Researcher: Which surface of the target, a DUF402 domain-containing protein, does this nanobody cover?

Target: MSGSTDPSDNSEWRLLRVQAGERLLWLCVVNPELWTYVYIPDSGRFHLNKGVFVDYVWDGELTYVPIDVQEARDLIAARVGALPPAITSDQRRRYLSDEQLDTEVAFTHVERASRERDAKPES

Starting nanobody: QWQLVESGGGLVQAGGSLRLSCTASGFPVSTMIMGWYRQTAGNEREWVAFIFVLGGTLWADSVKGRFTISRDNAKNTVYLQMNSLKPEDTAVYYCVAHDPKTLRKSWGQGTPVTVSS

Predicted complex (target, then binder):
Amino acid sequence: MSGSTDPSDNSEWRLLRVQAGERLLWLCVVNPELWTYVYIPDSGRFHLNKGVFVDYVWDGELTYVPIDVQEARDLIAARVGALPPAITSDQRRRYLSDEQLDTEVAFTHVERASRERDAKPES
Amino acid sequence: QWQLVESGGGLVQAGGSLRLSCTASGFPVSTMIMGWYRQTAGNEREWVAFIFVLGGTLWADSVKGRFTISRDNAKNTVYLQMNSLKPEDTAVYYCVAHDPKTLRKSWGQGTPVTVSS
């Protein structure tokens, strides 16, 4: 262990369910730098989302509930975050061209972080 | 103690330019997400721009192409270069810092900017 990790570091990869009150909006993943990605079923990938980033970090108008990978897969199966059918092909292309994050890569990171937490005495 | 001190605000004519500075103490700006918010009278604060630890940036649509955020790690200072200023850019501008590891936040005291027509 090289000692590069900050003992108070809680910037690990996190999966979140995003809600407006009780209304479920999005599946979200946050990386250690706090880049914030929202899952879009239409692409099967997480996409960079600046609006959700700002709300998560600063504005706090929405609710962010930590979840595990199993819950995230349930949200994916339910197509949470699907793009509205009324958008144009050009709008759809622009949404899907934002910086992307591979879903299984994200899940691997989240599961590794979870296993490290479970190795502690009280877990 | 974490402190953020803004400077460079003032009165400027529409179409003009202004450069805001934010000098941090108590932490290195190189390890933080740094950014700017602004607040107009009677409204909620709104975000303007952010610079991430590795140098990626975000801008609000209302300022994209007109404002530039940058960082000088040696001076522990973040800048907001504001060009092509409009009267609607009139606000108090706040420097903000967020530690992505601890989620700790800090706000500056604000520096007022007035853009006259």
């Amino acid at each position: 262990m090289s000692g590069s990790t900050d003992p108070s570091d809680n910037s690990e990869w996190r999966l979140l369910r995003v809600q407006a009150g009780e209304r479920l909006l999005w599946l979200c993943v946050v990386n250690p730098e706090l880049w914030t990605y929202v899952y879009i079923p239409d692409s099967g990938r997480f996409h960079l989302n600046k609006g959700v980033f700002v709300d998560y970090v600063w504005d706090g108008e929405l609710t962010y509930v930590p979840i595990d990978v199993q819950e995230a897969r349930d949200l994916i199966a339910a197509r949470v975050g699907a793009l509205p059918p009324a958008i144009t092909s050009d709008q759809r292309r622009r949404y899907l061209s934002d910086e992307q994050l591979d879903t299984e890569v994200a899940f691997t990171h989240v599961e590794r972080a979870s296993r490290e937490r479970d190795a502690k005495p009280e877990s | 103690q974490w402190q953020l001190v803004e400077s460079g605000g003032g009165l400027v004519q529409a179409g003009g330019s202004l450069r805001l500075s934010c000098t941090a103490s108590g932490f290195p700006v190189s390890t933080m997400i740094m950014g700017w918010y602004r607040q107009t009278a009677g409204n909620e604060r709104e975000w303007v721009a952010f610079i991430f630890v590795l140098g990626g940036t975000l801008w609000a649509d209302s300022v994209k192409g007109r404002f530039t955020i940058s960082r000088d790690n040696a001076k522990n200072t973040v800048y907001l270069q504001m060009n092509s200023l409009k009267p609607e850019d009139t606000a108090v501008y706040y420097c903000v810092a967020h530690d992505p590891k601890t989620l700790r936040k800090s706000w500056g005291q604000g520096t007022p900017v007035t853009v006259s027509s």

Modeller: A largely hydrophobic patch with charged edges. It includes the target's helical Lys50, Phe53, Val54, Val57, Trp58 and Asp59, along with Leu34 and Trp35 on a strand and Glu33 in a loop. The binder meets it with all three CDR loops and part of its framework. Numbering runs sequentially along each chain, without an antibody scheme. All structures and binding outcomes here are computational estimates, and none has been measured.

Researcher: Is the binder variant Phe50Asn/Gly56Ser an upgrade or a downgrade on the start?

Modeller: A predicted upgrade, so it becomes the reference, the design that variants build on and are compared with. In CDR2, Phe50 lies against target Phe53, Val54 and Trp58. Asn50 keeps the Phe53 contact and hydrogen-bonds to Trp58, while Ser56 rests on target Trp35, which glycine only grazes. Asparagine may suit the polar part of the tryptophan, but this pair alone cannot assign credit.

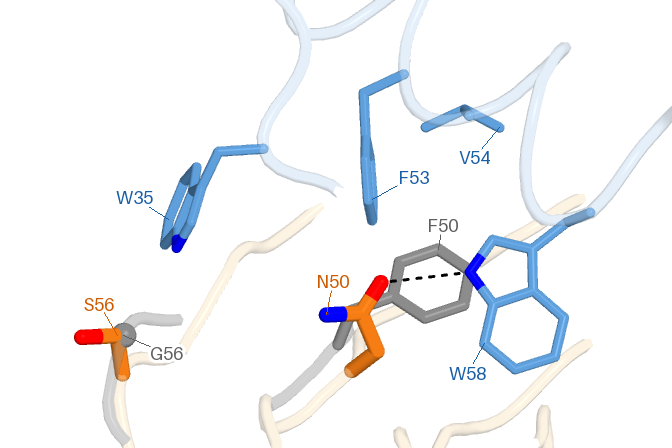
Phe50Asn/Gly56Ser with target Trp35, Phe53, Val54 and Trp58, showing old side chains in gray, new ones in orange and target residues in blue. Only one of the repeated predictions is pictured each time, with dashes for its possible hydrogen bonds; some don't hold up in repeat predictions, and the text doesn't count them.

Researcher: What does adding Phe52Met/Leu103Trp do to affinity?

Modeller: It raises predicted affinity, making this the reference. Met52 in CDR2 touches target Trp35 and Phe53, as phenylalanine does. In CDR3, Leu103 meets only target Leu34, whereas Trp103 also reaches Asn10 and Tyr56. The broad ring plausibly buries more surface, though either mutation could contribute.

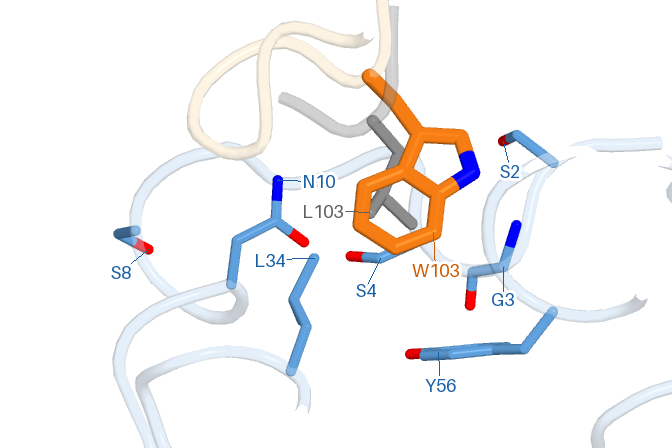
Leu103Trp with target residues including Asn10, Leu34 and Tyr56.

Researcher: Does the Ser56Gly variant bind less well than the reference?

Modeller: No, it is predicted to bind better, and is carried forward. Restoring glycine gives up most of the contact with target Trp35, so contacts don't explain the gain. Perhaps CDR2 prefers a backbone shape that glycine adopts easily. This also suggests that Asn50 drives the earlier improvement.

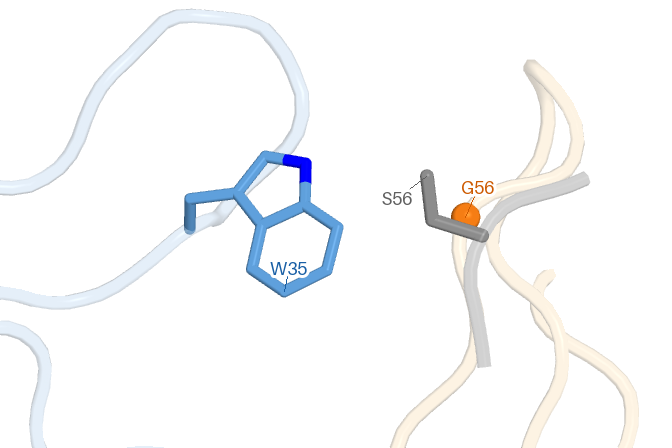
Ser56Gly beside target Trp35.

Researcher: With Ala97Leu/Lys105Arg, would the complex be more or less stable?

Modeller: About equally stable in the predictions, so the reference stays. CDR3 position 97 only brushes target Trp58 with either side chain. Arg105 keeps lysine's hydrogen bonds to the backbone of target Val57 and Trp58 and adds packing against Trp58. One positively charged donor apparently stands in for another.

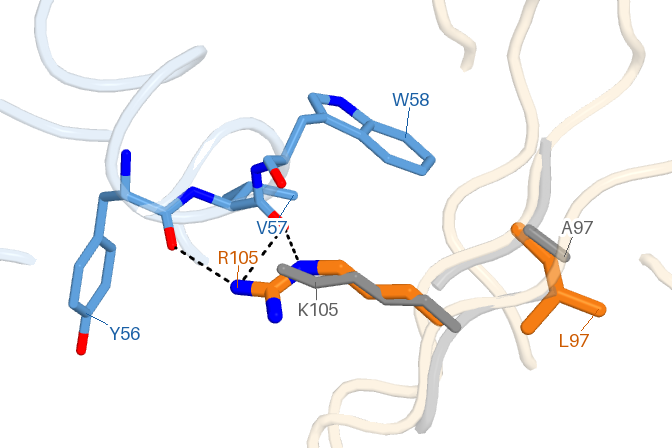
Ala97Leu/Lys105Arg with target Tyr56, Val57 and Trp58.

Researcher: Any binding benefit from Lys105Glu?

Modeller: None, it is a large predicted liability. The hydrogen bonds to the backbone of target Val57 and Trp58 disappear, probably because glutamate cannot donate to carbonyl oxygens. The binder shifts, Glu105 forms a salt bridge with target Arg94, and binder Asn50 loses its bond to target Trp58.

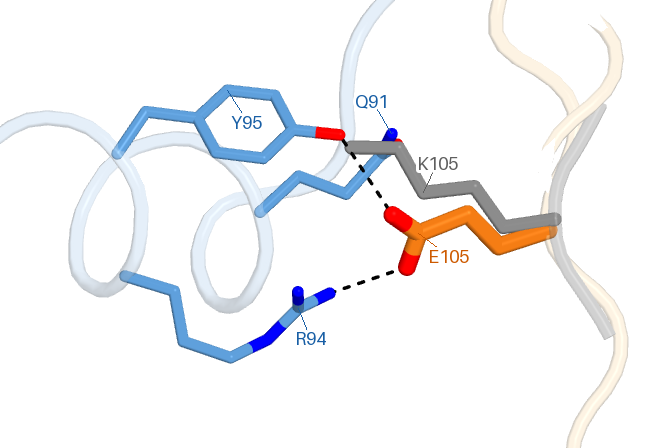
Lys105Glu with target Gln91, Arg94 and Tyr95, the old binder laid onto the new pose.

Researcher: Would Gly35Ile/Met52Trp bind less well than the reference?

Modeller: Yes, far less well, by prediction. In the reference, CDR1's Gly35 just reaches target Trp58, and Met52 fits against target Glu33, Trp35 and Phe53. The variant cannot be placed reliably, so its contacts are unknown. Both mutations add bulk, and either might crowd the interface.

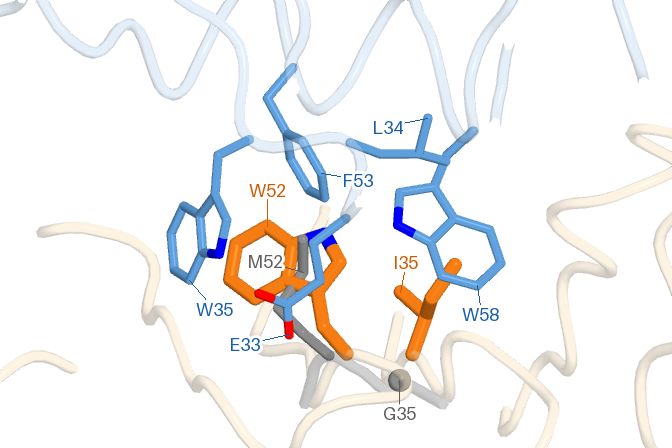
Gly35Ile/Met52Trp laid onto the reference pose, with target Glu33, Leu34, Trp35, Phe53 and Trp58.

Researcher: Is Leu54Arg/Thr102Val an upgrade or a downgrade?

Modeller: Neither, a sideways move in predicted binding. Leu54 in CDR2 lies against target Glu33 and makes a backbone hydrogen bond to it. Arg54 keeps the packing but trades that bond for a salt bridge, which may gain little if exposed to water. In CDR3, Thr102 has no steady partner and Val102 only skims target Thr5.

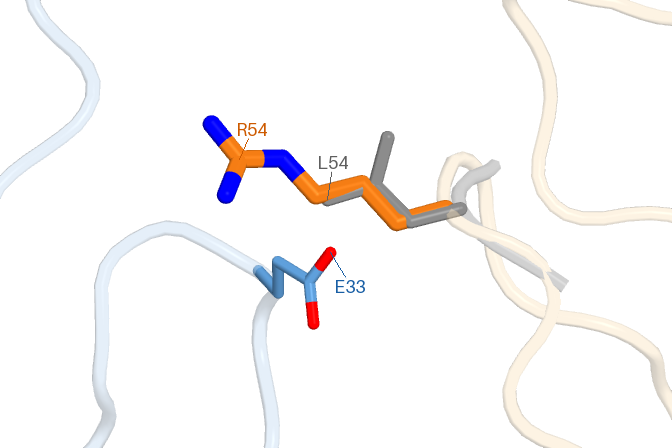
Leu54Arg beside target Glu33.

Researcher: What does His98Leu/Lys101Ile do to affinity?

Modeller: It lowers computed affinity. Leu98 in CDR3 touches target Val57 and Trp58, as histidine does. Ile101 grazes target Pro7 and Asn10, where lysine has no lasting contact, and binder Leu54 loses its backbone bond to target Glu33. Removing a flat ring beside target Trp58 may matter, but the mutations aren't separated.

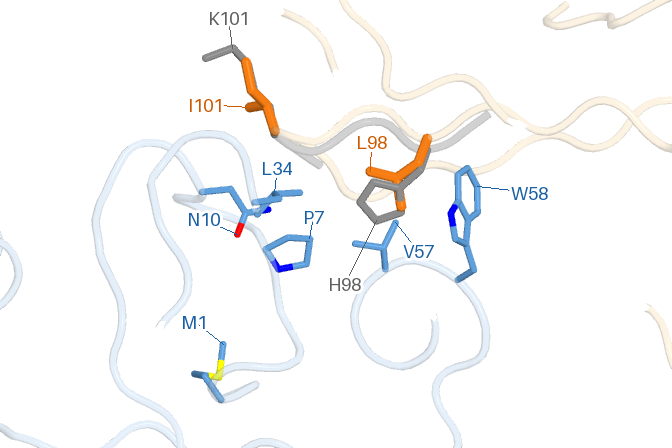
His98Leu/Lys101Ile with target residues including Pro7, Asn10, Val57 and Trp58.

Researcher: Does Trp59Tyr/Trp103Arg bind less well than the reference?

Modeller: No, about as well, as modelled. CDR2 position 59 bonds to target Lys50 through its backbone, which tyrosine supplies equally. Arg103 gives up tryptophan's contact with target Leu34, but still lies along target Tyr56 and hydrogen-bonds to its backbone. That polar contact may offset the lost packing.

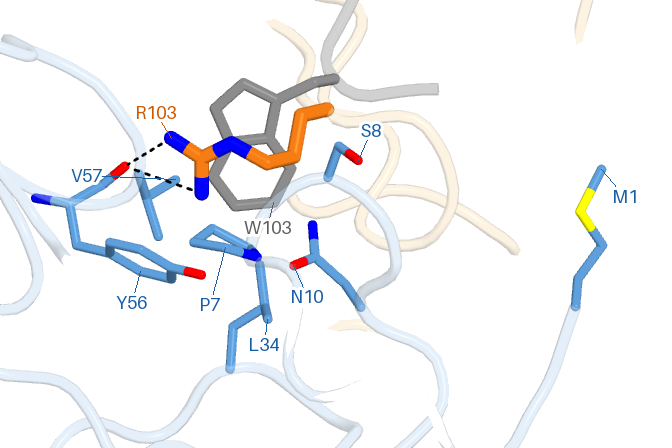
Trp103Arg with target residues including Asn10, Leu34 and Tyr56.

Researcher: If Val96Ile/Lys101Tyr went in, would the complex be more or less stable?

Modeller: Less stable, the predictions say. Ile96 in CDR3 meets target Trp58 just as valine does, and Tyr101 adds a backbone hydrogen bond to target Ser8 that lysine lacks. These contacts don't account for the decline. Space at binder position 96 may be tight, or replacing Lys101 may carry a cost.

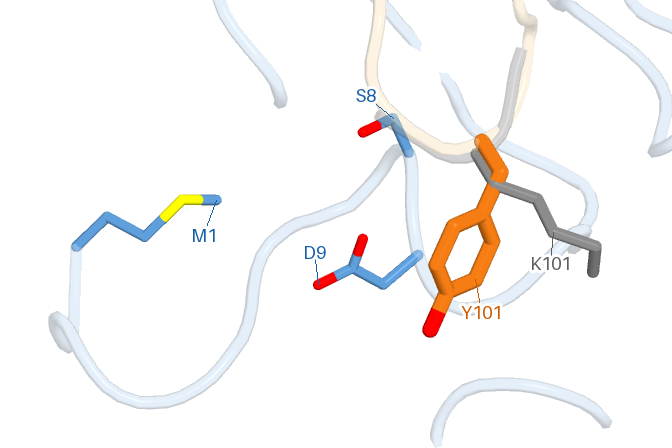
Lys101Tyr with target Met1, Ser8 and Asp9.

Researcher: Any binding benefit from His98Phe?

Modeller: No predicted benefit, and no harm. Phe98 retains histidine's contacts with target Val57 and Trp58 and adds Leu34, but binder Pro100 and Trp103 both lose touch with that leucine. Packing seems merely redistributed, and histidine's polar atoms appear dispensable when another ring takes its place.

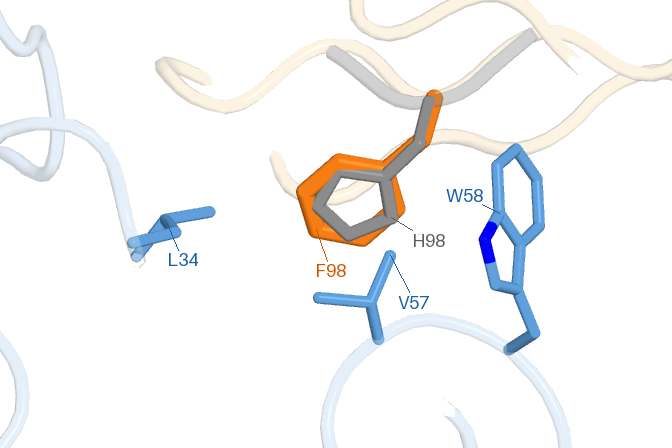
His98Phe with target Leu34, Val57 and Trp58.

Researcher: Would Met52Trp/Val96Met bind less well than the reference?

Modeller: Yes, it is expected to bind far less well. No trustworthy arrangement emerges to show what replaces Met52's contacts with target Glu33, Trp35 and Phe53, or Val96's with target Trp58. Both variants carrying Trp52 fare badly, suggesting that it is too bulky, although each has a second mutation.

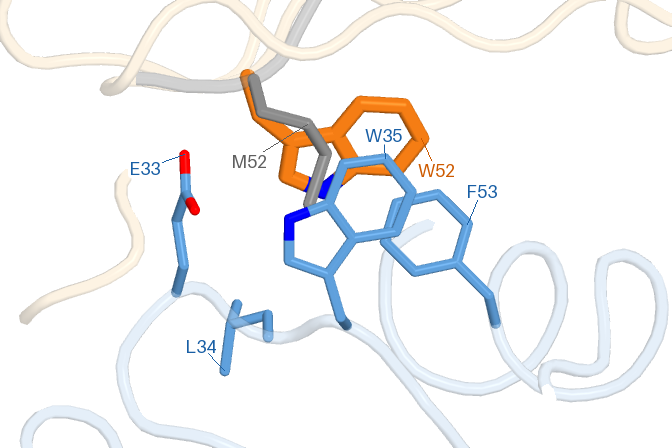
Met52Trp laid onto the reference pose, with target Glu33, Leu34, Trp35 and Phe53.

Researcher: For binding, is Gly35Val/Lys105Leu an upgrade or a downgrade?

Modeller: A large predicted downgrade, with the binder's placement uncertain. Leucine's side chain cannot make Lys105's hydrogen bonds to the backbone of target Val57 and Trp58. Valine adds a branched side chain where Gly35 faintly touches that same tryptophan. Either could be responsible.

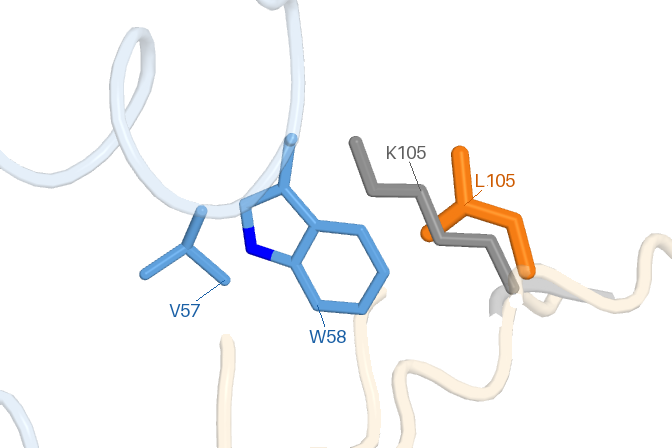
Lys105Leu laid onto the reference pose, with target Val57 and Trp58.

Researcher: What does Asn50Met/Val96Trp do to affinity?

Modeller: It sharply lowers predicted affinity, and there is no dependable structure to read new contacts from. In the reference, Asn50 touches target Phe53 and hydrogen-bonds to target Trp58, which Val96 also contacts. Methionine lacks the amide and tryptophan is much larger than valine, so I suspect a spoiled fit around target Trp58.

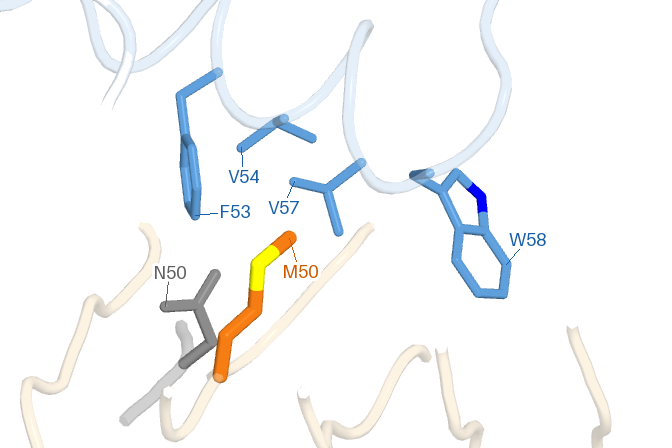
Asn50Met with target Phe53, Val54, Val57 and Trp58.

Researcher: Does Gly56Val bind less well than the reference?

Modeller: Yes, far less well in the model. Valine presses against target Trp35, which glycine hardly reaches, but binder Leu54 loses its backbone bond to target Glu33. Serine and valine both add contact here and both trail glycine, which suggests that loop shape matters more than extra packing.

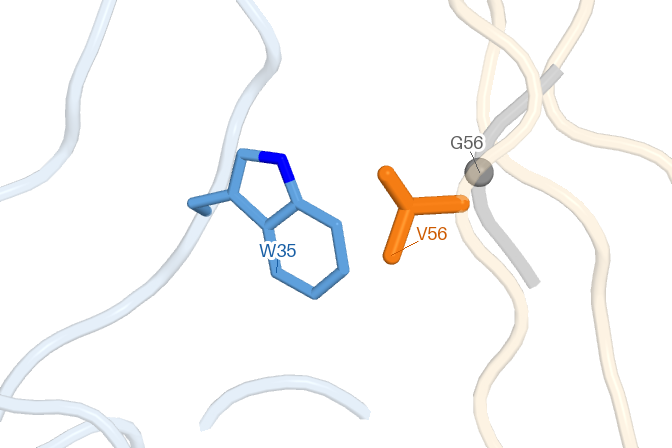
Gly56Val beside target Trp35.

Researcher: Would Asn50Phe/Met52Pro make the complex more or less stable?

Modeller: Much less stable, as computed. Phe50 touches target Phe53 and Val54 but lacks asparagine's bond to Trp58. Pro52 keeps target Trp35 while losing Glu33 and Phe53, and binder Leu54's backbone bond to Glu33 goes too. Proline may distort CDR2, though its share of the loss is unclear.

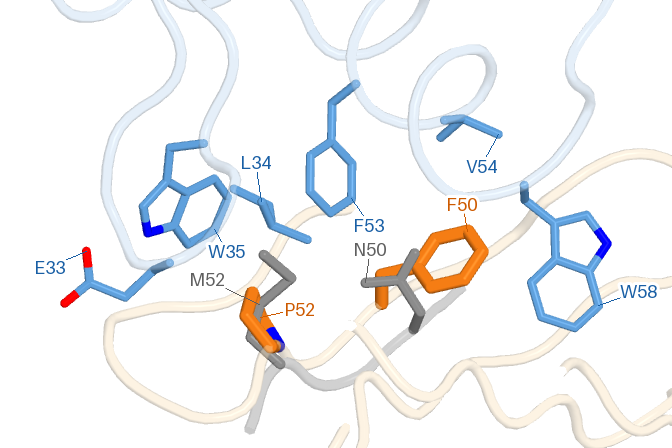
Asn50Phe/Met52Pro with target residues including Glu33, Trp35, Phe53, Val54 and Trp58.

Researcher: Any binding benefit from Leu58Arg?

Modeller: None, it is a severe predicted liability. The binder's Leu58, in CDR2, nestles against target Trp35, Lys50 and Phe53. Arginine keeps the aromatic contacts but loses Lys50, plausibly through repulsion between positive charges. Hydrogen bonds from binder Leu54 to target Glu33 and binder Lys105 to target Trp58 also vanish.

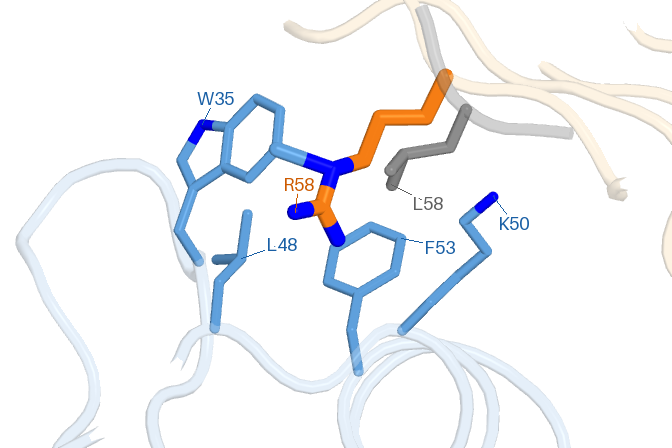
Leu58Arg with target Trp35, Leu48, Lys50 and Phe53.

Researcher: Which design comes out best overall?

Modeller: The reference reached with Ser56Gly, which differs from the start by Phe50Asn/Phe52Met/Leu103Trp. It is predicted to bind far better than the start, and its interface is modelled with confidence.

Its sequence: QWQLVESGGGLVQAGGSLRLSCTASGFPVSTMIMGWYRQTAGNEREWVANIMVLGGTLWADSVKGRFTISRDNAKNTVYLQMNSLKPEDTAVYYCVAHDPKTWRKSWGQGTPVTVSS

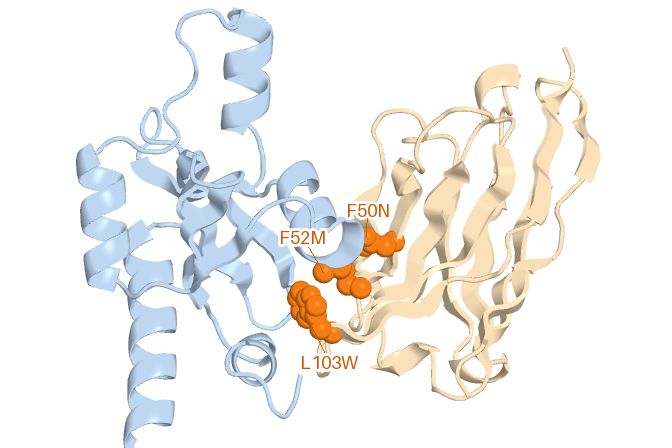
The whole final complex, with the target pale blue, the binder pale orange and side chains that differ from the start as orange spheres.

Researcher: So what does this target want from a binder?

Modeller: The predictions favor a close fit around target Trp58, combining packing with hydrogen bonds. On the binder, that means asparagine at 50, valine at 96, a ring such as histidine or phenylalanine at 98, and lysine or arginine at 105 to reach the target's backbone. Against target Trp35 and Phe53, they favor methionine at binder position 52 and leucine at 58, with glycine at 56. Binder position 103 accepts tryptophan or arginine along target Tyr56. Framework Tyr37 and Asp61 bond to target Asp59 and Lys50 respectively, though no variant tests them.

The clearest things to avoid in the binder are glutamate at 105, arginine at 58 and a side chain at 56. Extra bulk at 35 or 96, and tryptophan or proline at 52, also look unfavorable in the predictions, although that evidence comes only from paired mutations.